# Reading a nanobody interface, one substitution at a time

The target is an acetyltransferase (GNAT) domain-containing protein from Thermoactinomycetaceae, and the binder is a nanobody.

Target sequence: MTSIHLSLDLTQTTLSTPPSMDPNYYFFALSSEEDSEKNRKMLYELVREGVLDDPGHKSGDFETYHDFINNIYYKHYWKHRETTFLASHHGKWIGLTTLTVNGNKAHNGLTVVTKEHRGFGIATALKQKMILVCLEKGIQSISTHVASTNDPMLSINRKLGFIKTP

Starting binder sequence: QVQLVESGGGLVQAGGSLRLSCAASGFTVSKAVTWWYRQAPGKEREWVAAIASKGGRTWYADSVKGRFTISRDNAKNTVYLQMNSLKPEDTAVYYCNVLDLSNIDNLNDYWGQGTQVTVSA

Backbone model:
Amino acid sequence: MTSIHLSLDLTQTTLSTPPSMDPNYYFFALSSEEDSEKNRKMLYELVREGVLDDPGHKSGDFETYHDFINNIYYKHYWKHRETTFLASHHGKWIGLTTLTVNGNKAHNGLTVVTKEHRGFGIATALKQKMILVCLEKGIQSISTHVASTNDPMLSINRKLGFIKTP
Amino acid sequence: QVQLVESGGGLVQAGGSLRLSCAASGFTVSKAVTWWYRQAPGKEREWVAAIASKGGRTWYADSVKGRFTISRDNAKNTVYLQMNSLKPEDTAVYYCNVLDLSNIDNLNDYWGQGTQVTVSA
Repeated sequence: MTSIHLSLDLTQTTLSTPPSMDPNYYFFALSSEEDSEKNRKMLYELVREGVLDDPGHKSGDFETYHDFINNIYYKHYWKHRETTFLASHHGKWIGLTTLTVNGNKAHNGLTVVTKEHRGFGIATALKQKMILVCLEKGIQSISTHVASTNDPMLSINRKLGFIKTP
Repeated sequence: QVQLVESGGGLVQAGGSLRLSCAASGFTVSKAVTWWYRQAPGKEREWVAAIASKGGRTWYADSVKGRFTISRDNAKNTVYLQMNSLKPEDTAVYYCNVLDLSNIDNLNDYWGQGTQVTVSA
């Protein structure tokens, strides 16, 4: 099982918003939220679901909550909280996409939507908002990696204008 | 409280011109991405034009390039859509849609109520 490398050239892109969605979906950056035990647990469960659902993940296992907090949460998600984009539905966190920025380039990491919220355009909406924030920041390209067997994510990225790179 | 009010629609003969306005309150239009969308009867809503918050970069749907111009007046906190060389197929309700990118803590876009444009043959 291989990863496919994709890139989006923001100097050439045209971007439209998706159609209207259920108004109870709310989109925000992690920076808007407190670093609280409640929020850390919600993020942990999202990340865990996304990793375990990735066809490229060979283990049926994931970090414990405490190991996640000690080794990953502060070093990655909280550190990049201004570019960690979330979706909630009735106060429950149901979607996530991550972005790390280095100069005028950025990398889109994990994208997850919980199983019960898939098929409603949430992942597309998260990535579109991420792209708009990148345009506002003057970022020129976004890279990402997708498992070759993750057809839903490959389709989303292709529709957004991501192109396979070597 | 964010509010968007579209105006400037009406009935016009083919080949004519209209200028639509989207007056905003509760945010600053120069700090937001603004789209114009339209929806004809029985069709899905489609985007028409967009203007970026930074740099004033603009985008247009192929069907309106060269005929429509999106612009912004920061003093009036208003975004405009200048529509020239109007055709009957431009008949639709036109909506403005905004996303305030200066506040990444609220990445939810807002819609106006729409303004009707009718182009007679």

Every structure and every ranking below is computed, not measured; no experiment has yet checked any of these effects.

## 1. Position 59

In CDR2, W59 of the binder rests against T14 in a target loop, and its side chain hydrogen-bonds to the backbone of T13. What does W59D do to the ranking against the parent, the best design so far, which here is the starting design?

The variant ranks far higher, and D59 is carried forward. The aspartate sits against T14 and L15, and its side chain now hydrogen-bonds to the backbone of L15. A likely reason is that a compact, polar side chain suits this loop better than a bulky aromatic one.

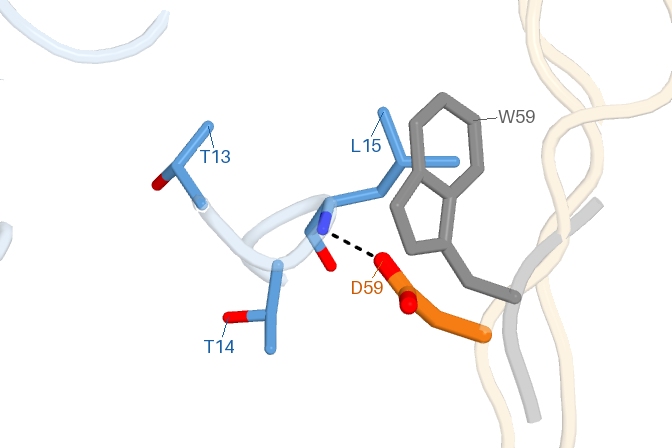
W59D in close-up, with the old side chain gray, the new one orange, and target residues T13, T14 and L15 blue. Dashes in these pictures mark polar contacts in a single prediction; the description keeps to bonds found in a majority of the models.

## 2. Positions 101 and 108

Two CDR3 residues change together: L101I and N108R. In the parent, L101 lies on the target helix against L132 and E136. N108 touches strand residues Y26 and F27, and its side chain hydrogen-bonds to the backbone of F27. How does the pair fare?

It ranks far lower, so the parent stays. The model no longer places this binder with confidence, which leaves no new contacts to interpret. Arginine is much larger than asparagine and carries a charge, so it may not fit where N108 sat, but the trial cannot separate its effect from that of L101I.

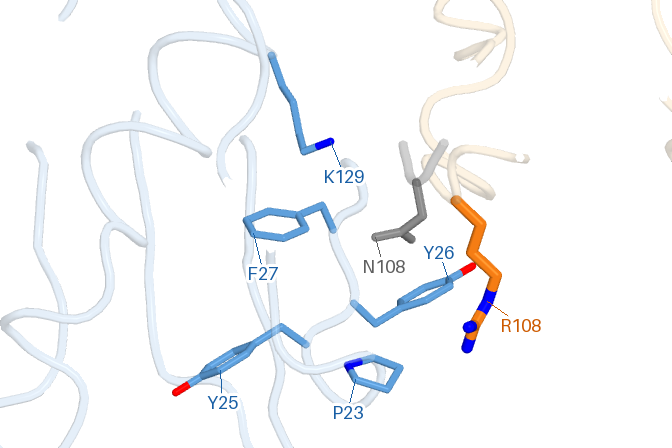
N108R, with the variant laid onto the earlier design's pose, near target residues P23, Y25, Y26, F27 and K129.

## 3. Positions 97 and 107

The next pair, also in CDR3, is N97M and L107I. N97 only grazes the target's P18. L107 is far more engaged: its backbone pairs with that of F27 and hydrogen-bonds to K129, while its side chain nestles among F27, F28 and F85. Does isoleucine, an isomer of leucine, serve as well?

The double variant ranks far lower and is dropped. I107 keeps every one of those contacts and adds K129, while M97 finds no lasting contact. The losses lie nearby: D105 gives up its backbone hydrogen bond to Y26, and N106 comes away from Y26. Isoleucine's different shape may disturb its neighbors, though N97M could also contribute.

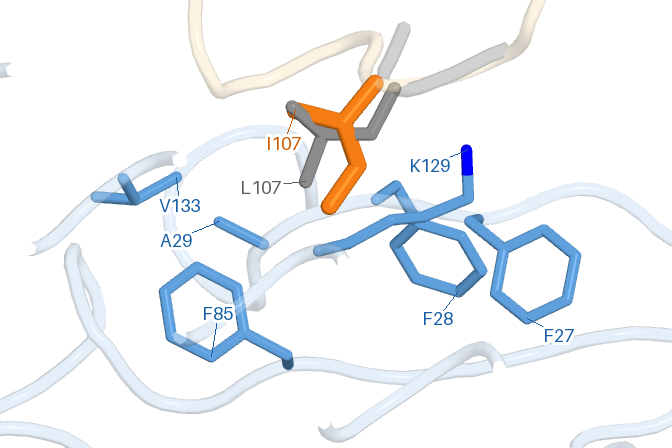
L107I in close-up, with target residues F27, F28, A29, F85, K129 and V133.

## 4. Positions 54 and 108

K54E in CDR2 is combined with N108V in CDR3. K54 lies near E136 on the target helix with only slight contact, and N108 has the role described in trial 2. What follows from reversing one charge and removing one polar group?

This variant ranks far lower, and the parent is kept. Again there is no trustworthy placement of the binder to examine. One plausible factor is charge, since E54 would bring a second negative group close to E136. The share owed to N108V remains unknown.

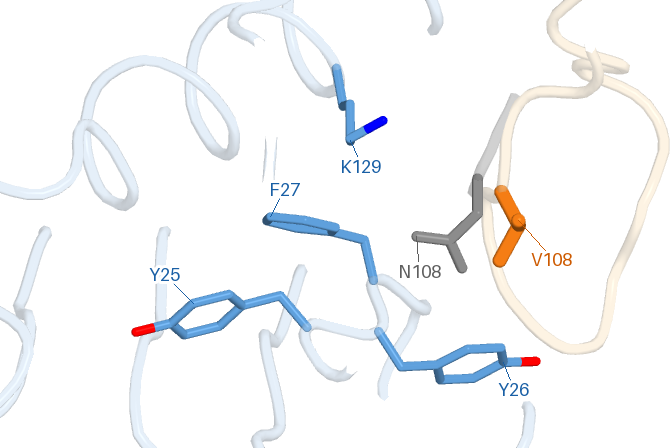
N108V, with the variant laid onto the earlier design's pose, near target residues Y25, Y26, F27 and K129.

## 5. Positions 54 and 109

Here K54R comes with D109P. K54 still makes only light contact with E136, and D109, near the end of CDR3, just grazes P18 in a target loop. Does either residue have room for improvement?

Together the substitutions rank higher, and both are carried forward. R54 reaches L135, E136 and G138, and its side chain hydrogen-bonds to the backbone of E136. P109 merely skims K129. Arginine's larger, positively charged end group probably suits this acidic end of the helix, but the trial does not show how much of the gain belongs to D109P.

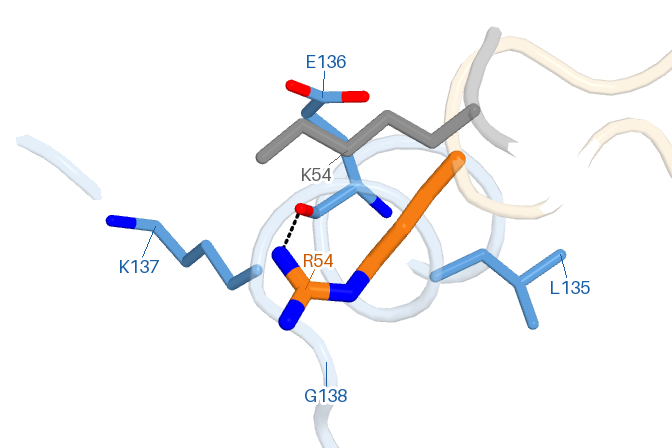
K54R in close-up, with target residues L135, E136, K137 and G138.

## 6. Positions 105 and 106

D105Y and N106S alter neighboring CDR3 residues. D105 hydrogen-bonds through its backbone to Y26 and rests against S32, at the start of a target helix. N106 lies against Y26. What happens when one side chain grows and the other shrinks?

The pair ranks lower and is not kept. Y105 still meets S32 but loses the backbone bond to Y26, and S106 has only faint contact with Y26 and F27. Next door, I104 loses both its backbone pairing and its side-chain contact with A29. Tyrosine's bulk may push this stretch of CDR3 off the strand, although N106S could share the blame.

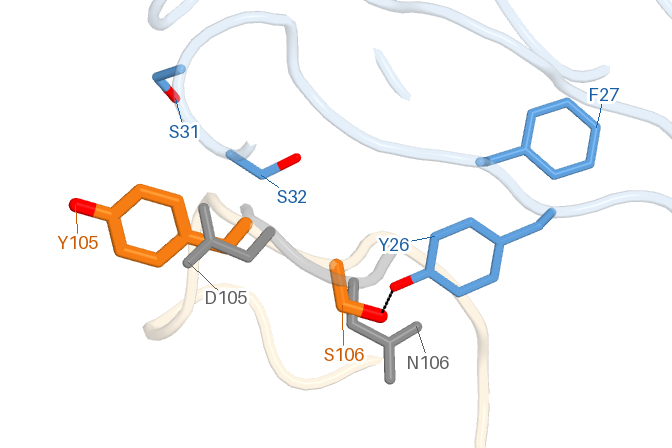
D105Y and N106S in close-up, with target residues Y26, F27, S31 and S32.

## 7. Positions 53 and 106

S53G removes a CDR2 side chain that hydrogen-bonds to E136, while N106R enlarges the CDR3 residue lying against Y26. Can the second change make up for the first?

The variant ranks higher, and both substitutions join the parent. G53 barely meets E136, and R106 stays against Y26. R54 now bonds to E136 through its own backbone instead of its side chain, and N108's side chain gains a hydrogen bond to the backbone of Y25 while giving up its packing on F27. Arginine's longer side chain may cover the Y26 ring better than asparagine does, but the two substitutions are not separated.

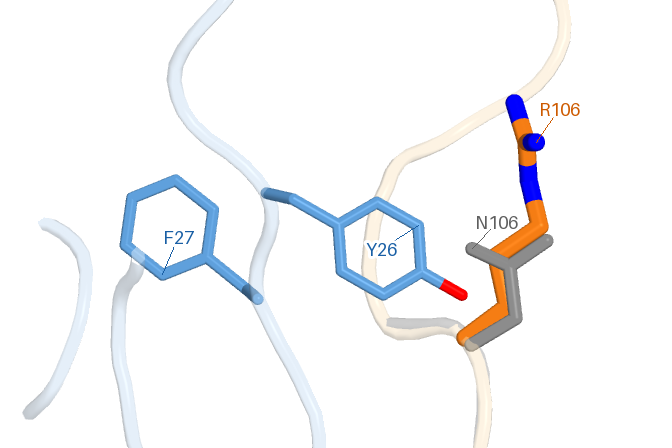
N106R in close-up, with target residues Y26 and F27.

## 8. Position 99

L99E stands alone. L99, in CDR3, is close to the helix residue L132 but hardly meets it, and the positively charged K129 lies on the same helix. Is a new charge worth having here?

The variant ranks lower, so L99 stays. E99 does form a salt bridge with K129, and L107 also gains contact with that lysine, but L101 loses V133. The expected benefit of the salt bridge may be outweighed by placing a charge beside the greasy L132.

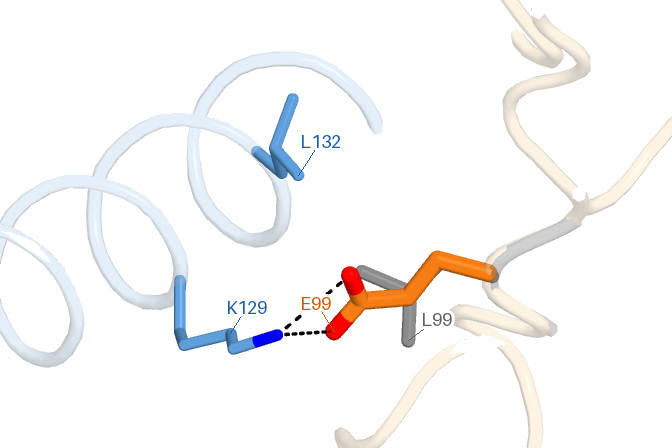
L99E in close-up, with target residues K129 and L132.

## 9. Positions 105 and 107

D105G and L107I are made together. D105 still offers a backbone hydrogen bond to Y26 and a side chain against S32, and L107 still fills the space among F27, F28 and F85. How much do these side chains matter if the backbone contacts survive?

The answer is a lower rank, and the parent is unchanged. G105 keeps its backbone bond but loses S32, as expected of a residue with no side chain. I107 keeps its contacts and adds K129. Farther away, R57 in CDR2 loses its side-chain hydrogen bond to the backbone of T11, while D59 picks up contact with T14.

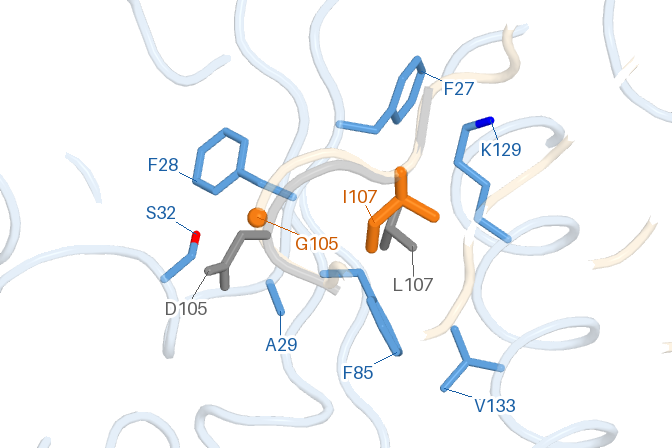
L107I and D105G in close-up, with target residues F27, F28, A29, S32, F85, K129 and V133.

## 10. Positions 101 and 109

L101F is paired with P109A. L101 now lies against L132, V133 and E136 on the target helix, and P109 skims K129. Would a larger, aromatic side chain make more of the helix?

The pair ranks far lower and goes no further. F101 meets the same three residues as leucine did, and A109 has no stable contact. R57 loses its bond to the T11 backbone, and D105 loses its backbone bond to Y26. Phenylalanine's extra size may force small shifts elsewhere, but P109A is a second possible cause.

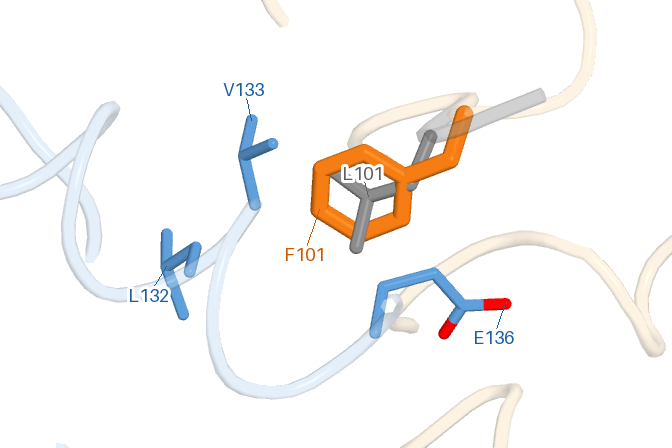
L101F in close-up, with target residues L132, V133 and E136.

## 11. Positions 101 and 106

Now L101Y is joined by R106K, which keeps the positive charge beside Y26 but changes the group that carries it. How do a tyrosine on the helix and a lysine on the strand perform?

They rank far lower, and neither is adopted. Y101 holds on to E136 but loses L132 and V133, while K106 still lies against Y26. Tyrosine, larger and more polar than leucine, probably suits the greasy part of the helix less well. Whether R106K also costs something is left open.

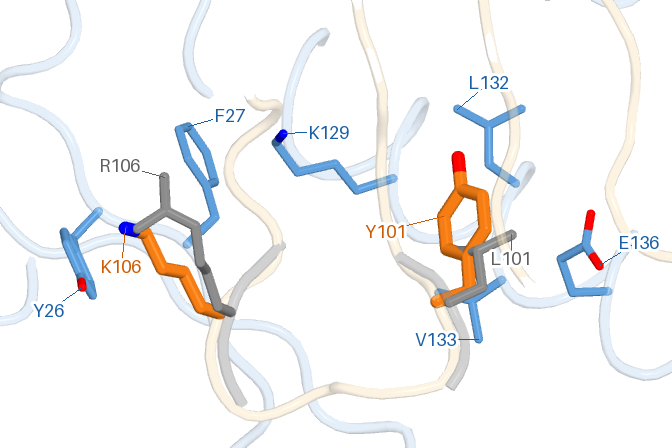
L101Y and R106K in close-up, with target residues Y26, F27, K129, L132, V133 and E136.

## 12. Positions 99 and 105

L99V trims a side chain near L132, and D105Y again tests tyrosine at the residue that bonds to Y26 and touches S32. What does this combination do?

It ranks far lower, and the parent holds. V99 actually gains firm contact with L132, and Y105 remains against S32. However, the backbone bond from position 105 to Y26 disappears, L101 loses V133, and I104 loses E82. As in trial 6, tyrosine's bulk may be what disturbs the loop, though L99V is not ruled out.

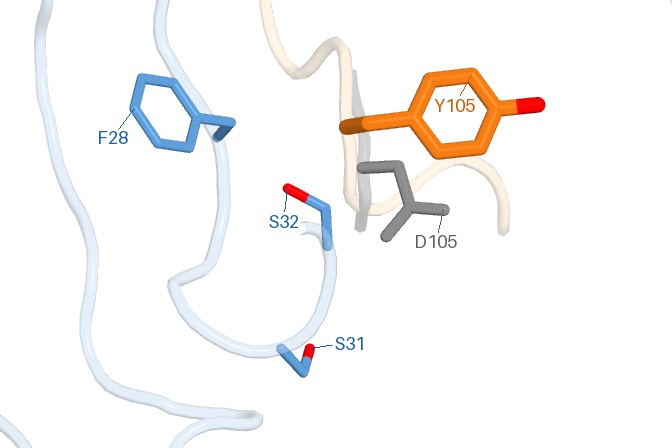
D105Y in close-up, with target residues F28, S31 and S32.

## 13. Position 107

L107I appears by itself, in the parent where L107 pairs with F27, hydrogen-bonds to K129 and sits among three phenylalanines. With no partner to confuse matters, what does isoleucine do?

It ranks far lower, so L107 remains. I107 again keeps all its contacts and adds K129, yet bonds disappear around it: D105's backbone to Y26, N108's side chain to the Y25 backbone, and R57's side chain to the T11 backbone. Isoleucine branches right beside the backbone, which may shift the loop slightly. The contacts do not explain why the same substitution falls less far alongside D105G in trial 9.

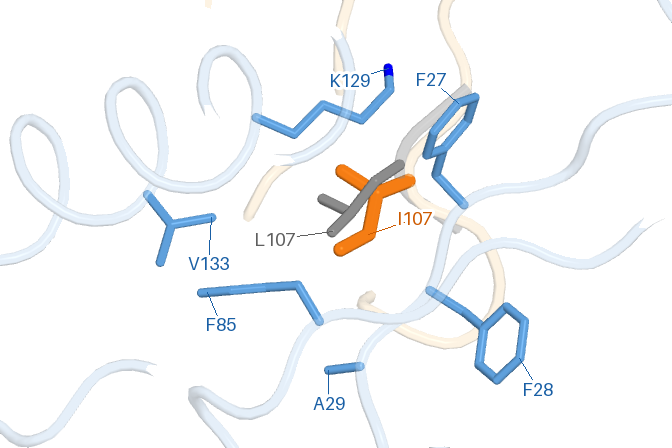
L107I in close-up, with target residues F27, F28, A29, F85, K129 and V133.

## 14. Position 59

D59F returns an aromatic residue to CDR2. D59 hydrogen-bonds to T14 and, through its side chain, to the backbone of L15, which it also touches. Can packing replace those bonds?

The variant ranks far lower, and D59 is retained. F59 lies against T14 and L15 but makes no hydrogen bond, as expected of a side chain with no polar group. That loss is the likeliest reason for the drop.

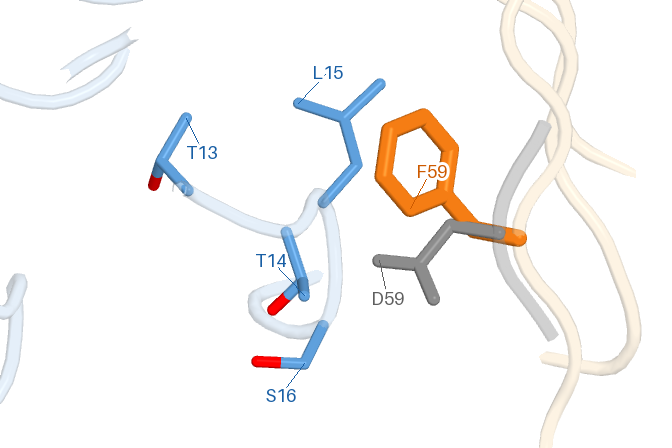
D59F in close-up, with target residues T13, T14, L15 and S16.

## 15. Position 101

L101F is now made without a partner. L101 still lies against L132, V133 and E136. Does phenylalanine do better on its own?

It ranks far lower, and leucine stays. F101 again reaches all three helix residues, so the direct contacts do not account for the result. The changes are elsewhere: R57 loses the T11 backbone, I104 loses E82, and D59 gains T14. The larger ring may fit only by displacing its surroundings.

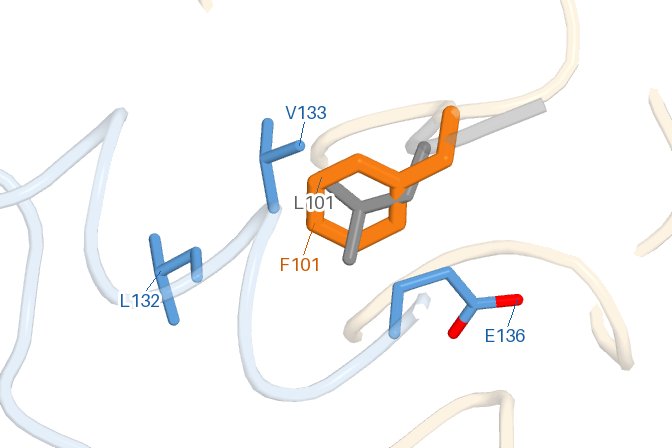
L101F in close-up, with target residues L132, V133 and E136.

## 16. Position 107

L107H puts a polar ring where leucine meets F27, F28 and F85. Will histidine be accepted there?

The variant ranks far lower and is set aside. H107 keeps no dependable contact with the target, so the backbone pairing with F27 goes too. I104 loses its packing on A29 and E82, R57 loses its bond to T11, and V33 gains L132. Histidine's polarity is probably a poor match for this greasy pocket.

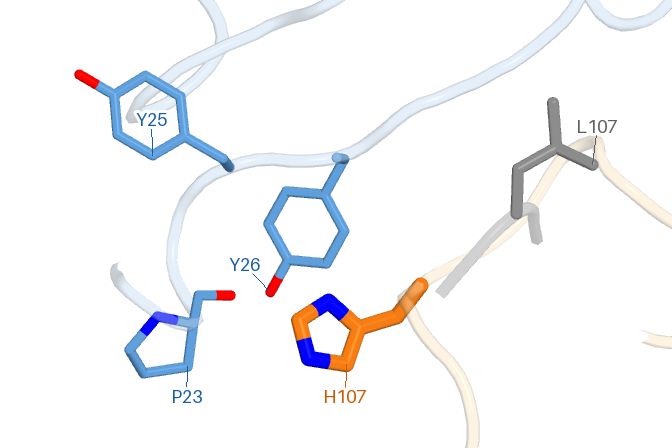
L107H, with the old binder laid onto the new pose, near target residues P23, Y25 and Y26.

## 17. Positions 53 and 59

G53W and D59N both fall in CDR2. G53 barely meets E136, while D59 holds T14 and L15 through hydrogen bonds. What do a very large side chain and the loss of a negative charge do together?

They rank far lower, and the parent is unchanged. The binder's placement is too uncertain to read any contacts. Tryptophan's bulk may not fit where glycine sat, but D59N could be equally responsible.

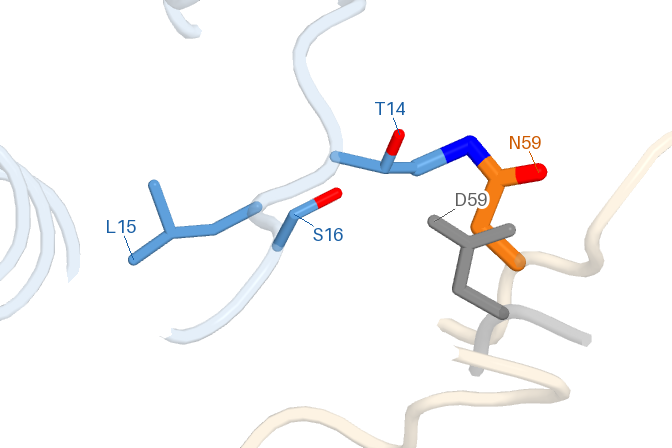
D59N in close-up, with target residues T14, L15 and S16.

## The best design

The best design overall is the parent set in trial 7, which carries W59D, K54R, D109P, S53G and N106R. It ranks far higher than the starting design, and its modelled interface is confident.

Best binder sequence: QVQLVESGGGLVQAGGSLRLSCAASGFTVSKAVTWWYRQAPGKEREWVAAIAGRGGRTDYADSVKGRFTISRDNAKNTVYLQMNSLKPEDTAVYYCNVLDLSNIDRLNPYWGQGTQVTVSA

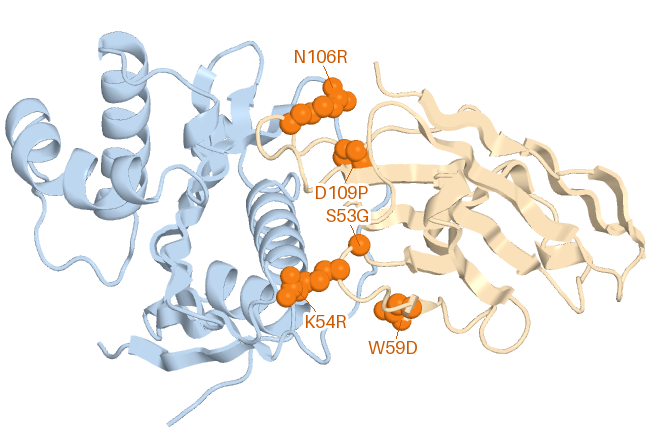
The whole final complex, with the target pale blue, the binder pale orange, and the side chains that differ from the start shown as orange spheres.

## What this target wants from a binder

The predictions favor a CDR3 that lines up with the target strand at Y25 to A29 while leaning on the helix from K129 to E136. L107 is central. It needs to be leucine, since isoleucine and histidine each rank far lower alone, even though isoleucine keeps the direct contacts. L101 should also stay leucine: phenylalanine fails alone, and isoleucine and tyrosine fail in pairs.

Position 59 calls for a compact, acidic side chain that can hydrogen-bond to the T14 and L15 loop. Tryptophan and phenylalanine both rank far below aspartate there, while asparagine is untested alone. Near E136, arginine at 54 looks favorable and glutamate doubtful, though both were tried only in pairs.

Other lessons are more tentative. Aspartate at 105 and asparagine at 108 outlast every replacement tried, but always in combination. Arginine at 106 arrives with S53G, so its own value is uncertain. At 99, a salt bridge to K129 does not make up for losing leucine.

The broader lesson is to avoid bulk, branching or polarity where a well-fitted leucine already sits, and not to judge a substitution by its new contacts alone.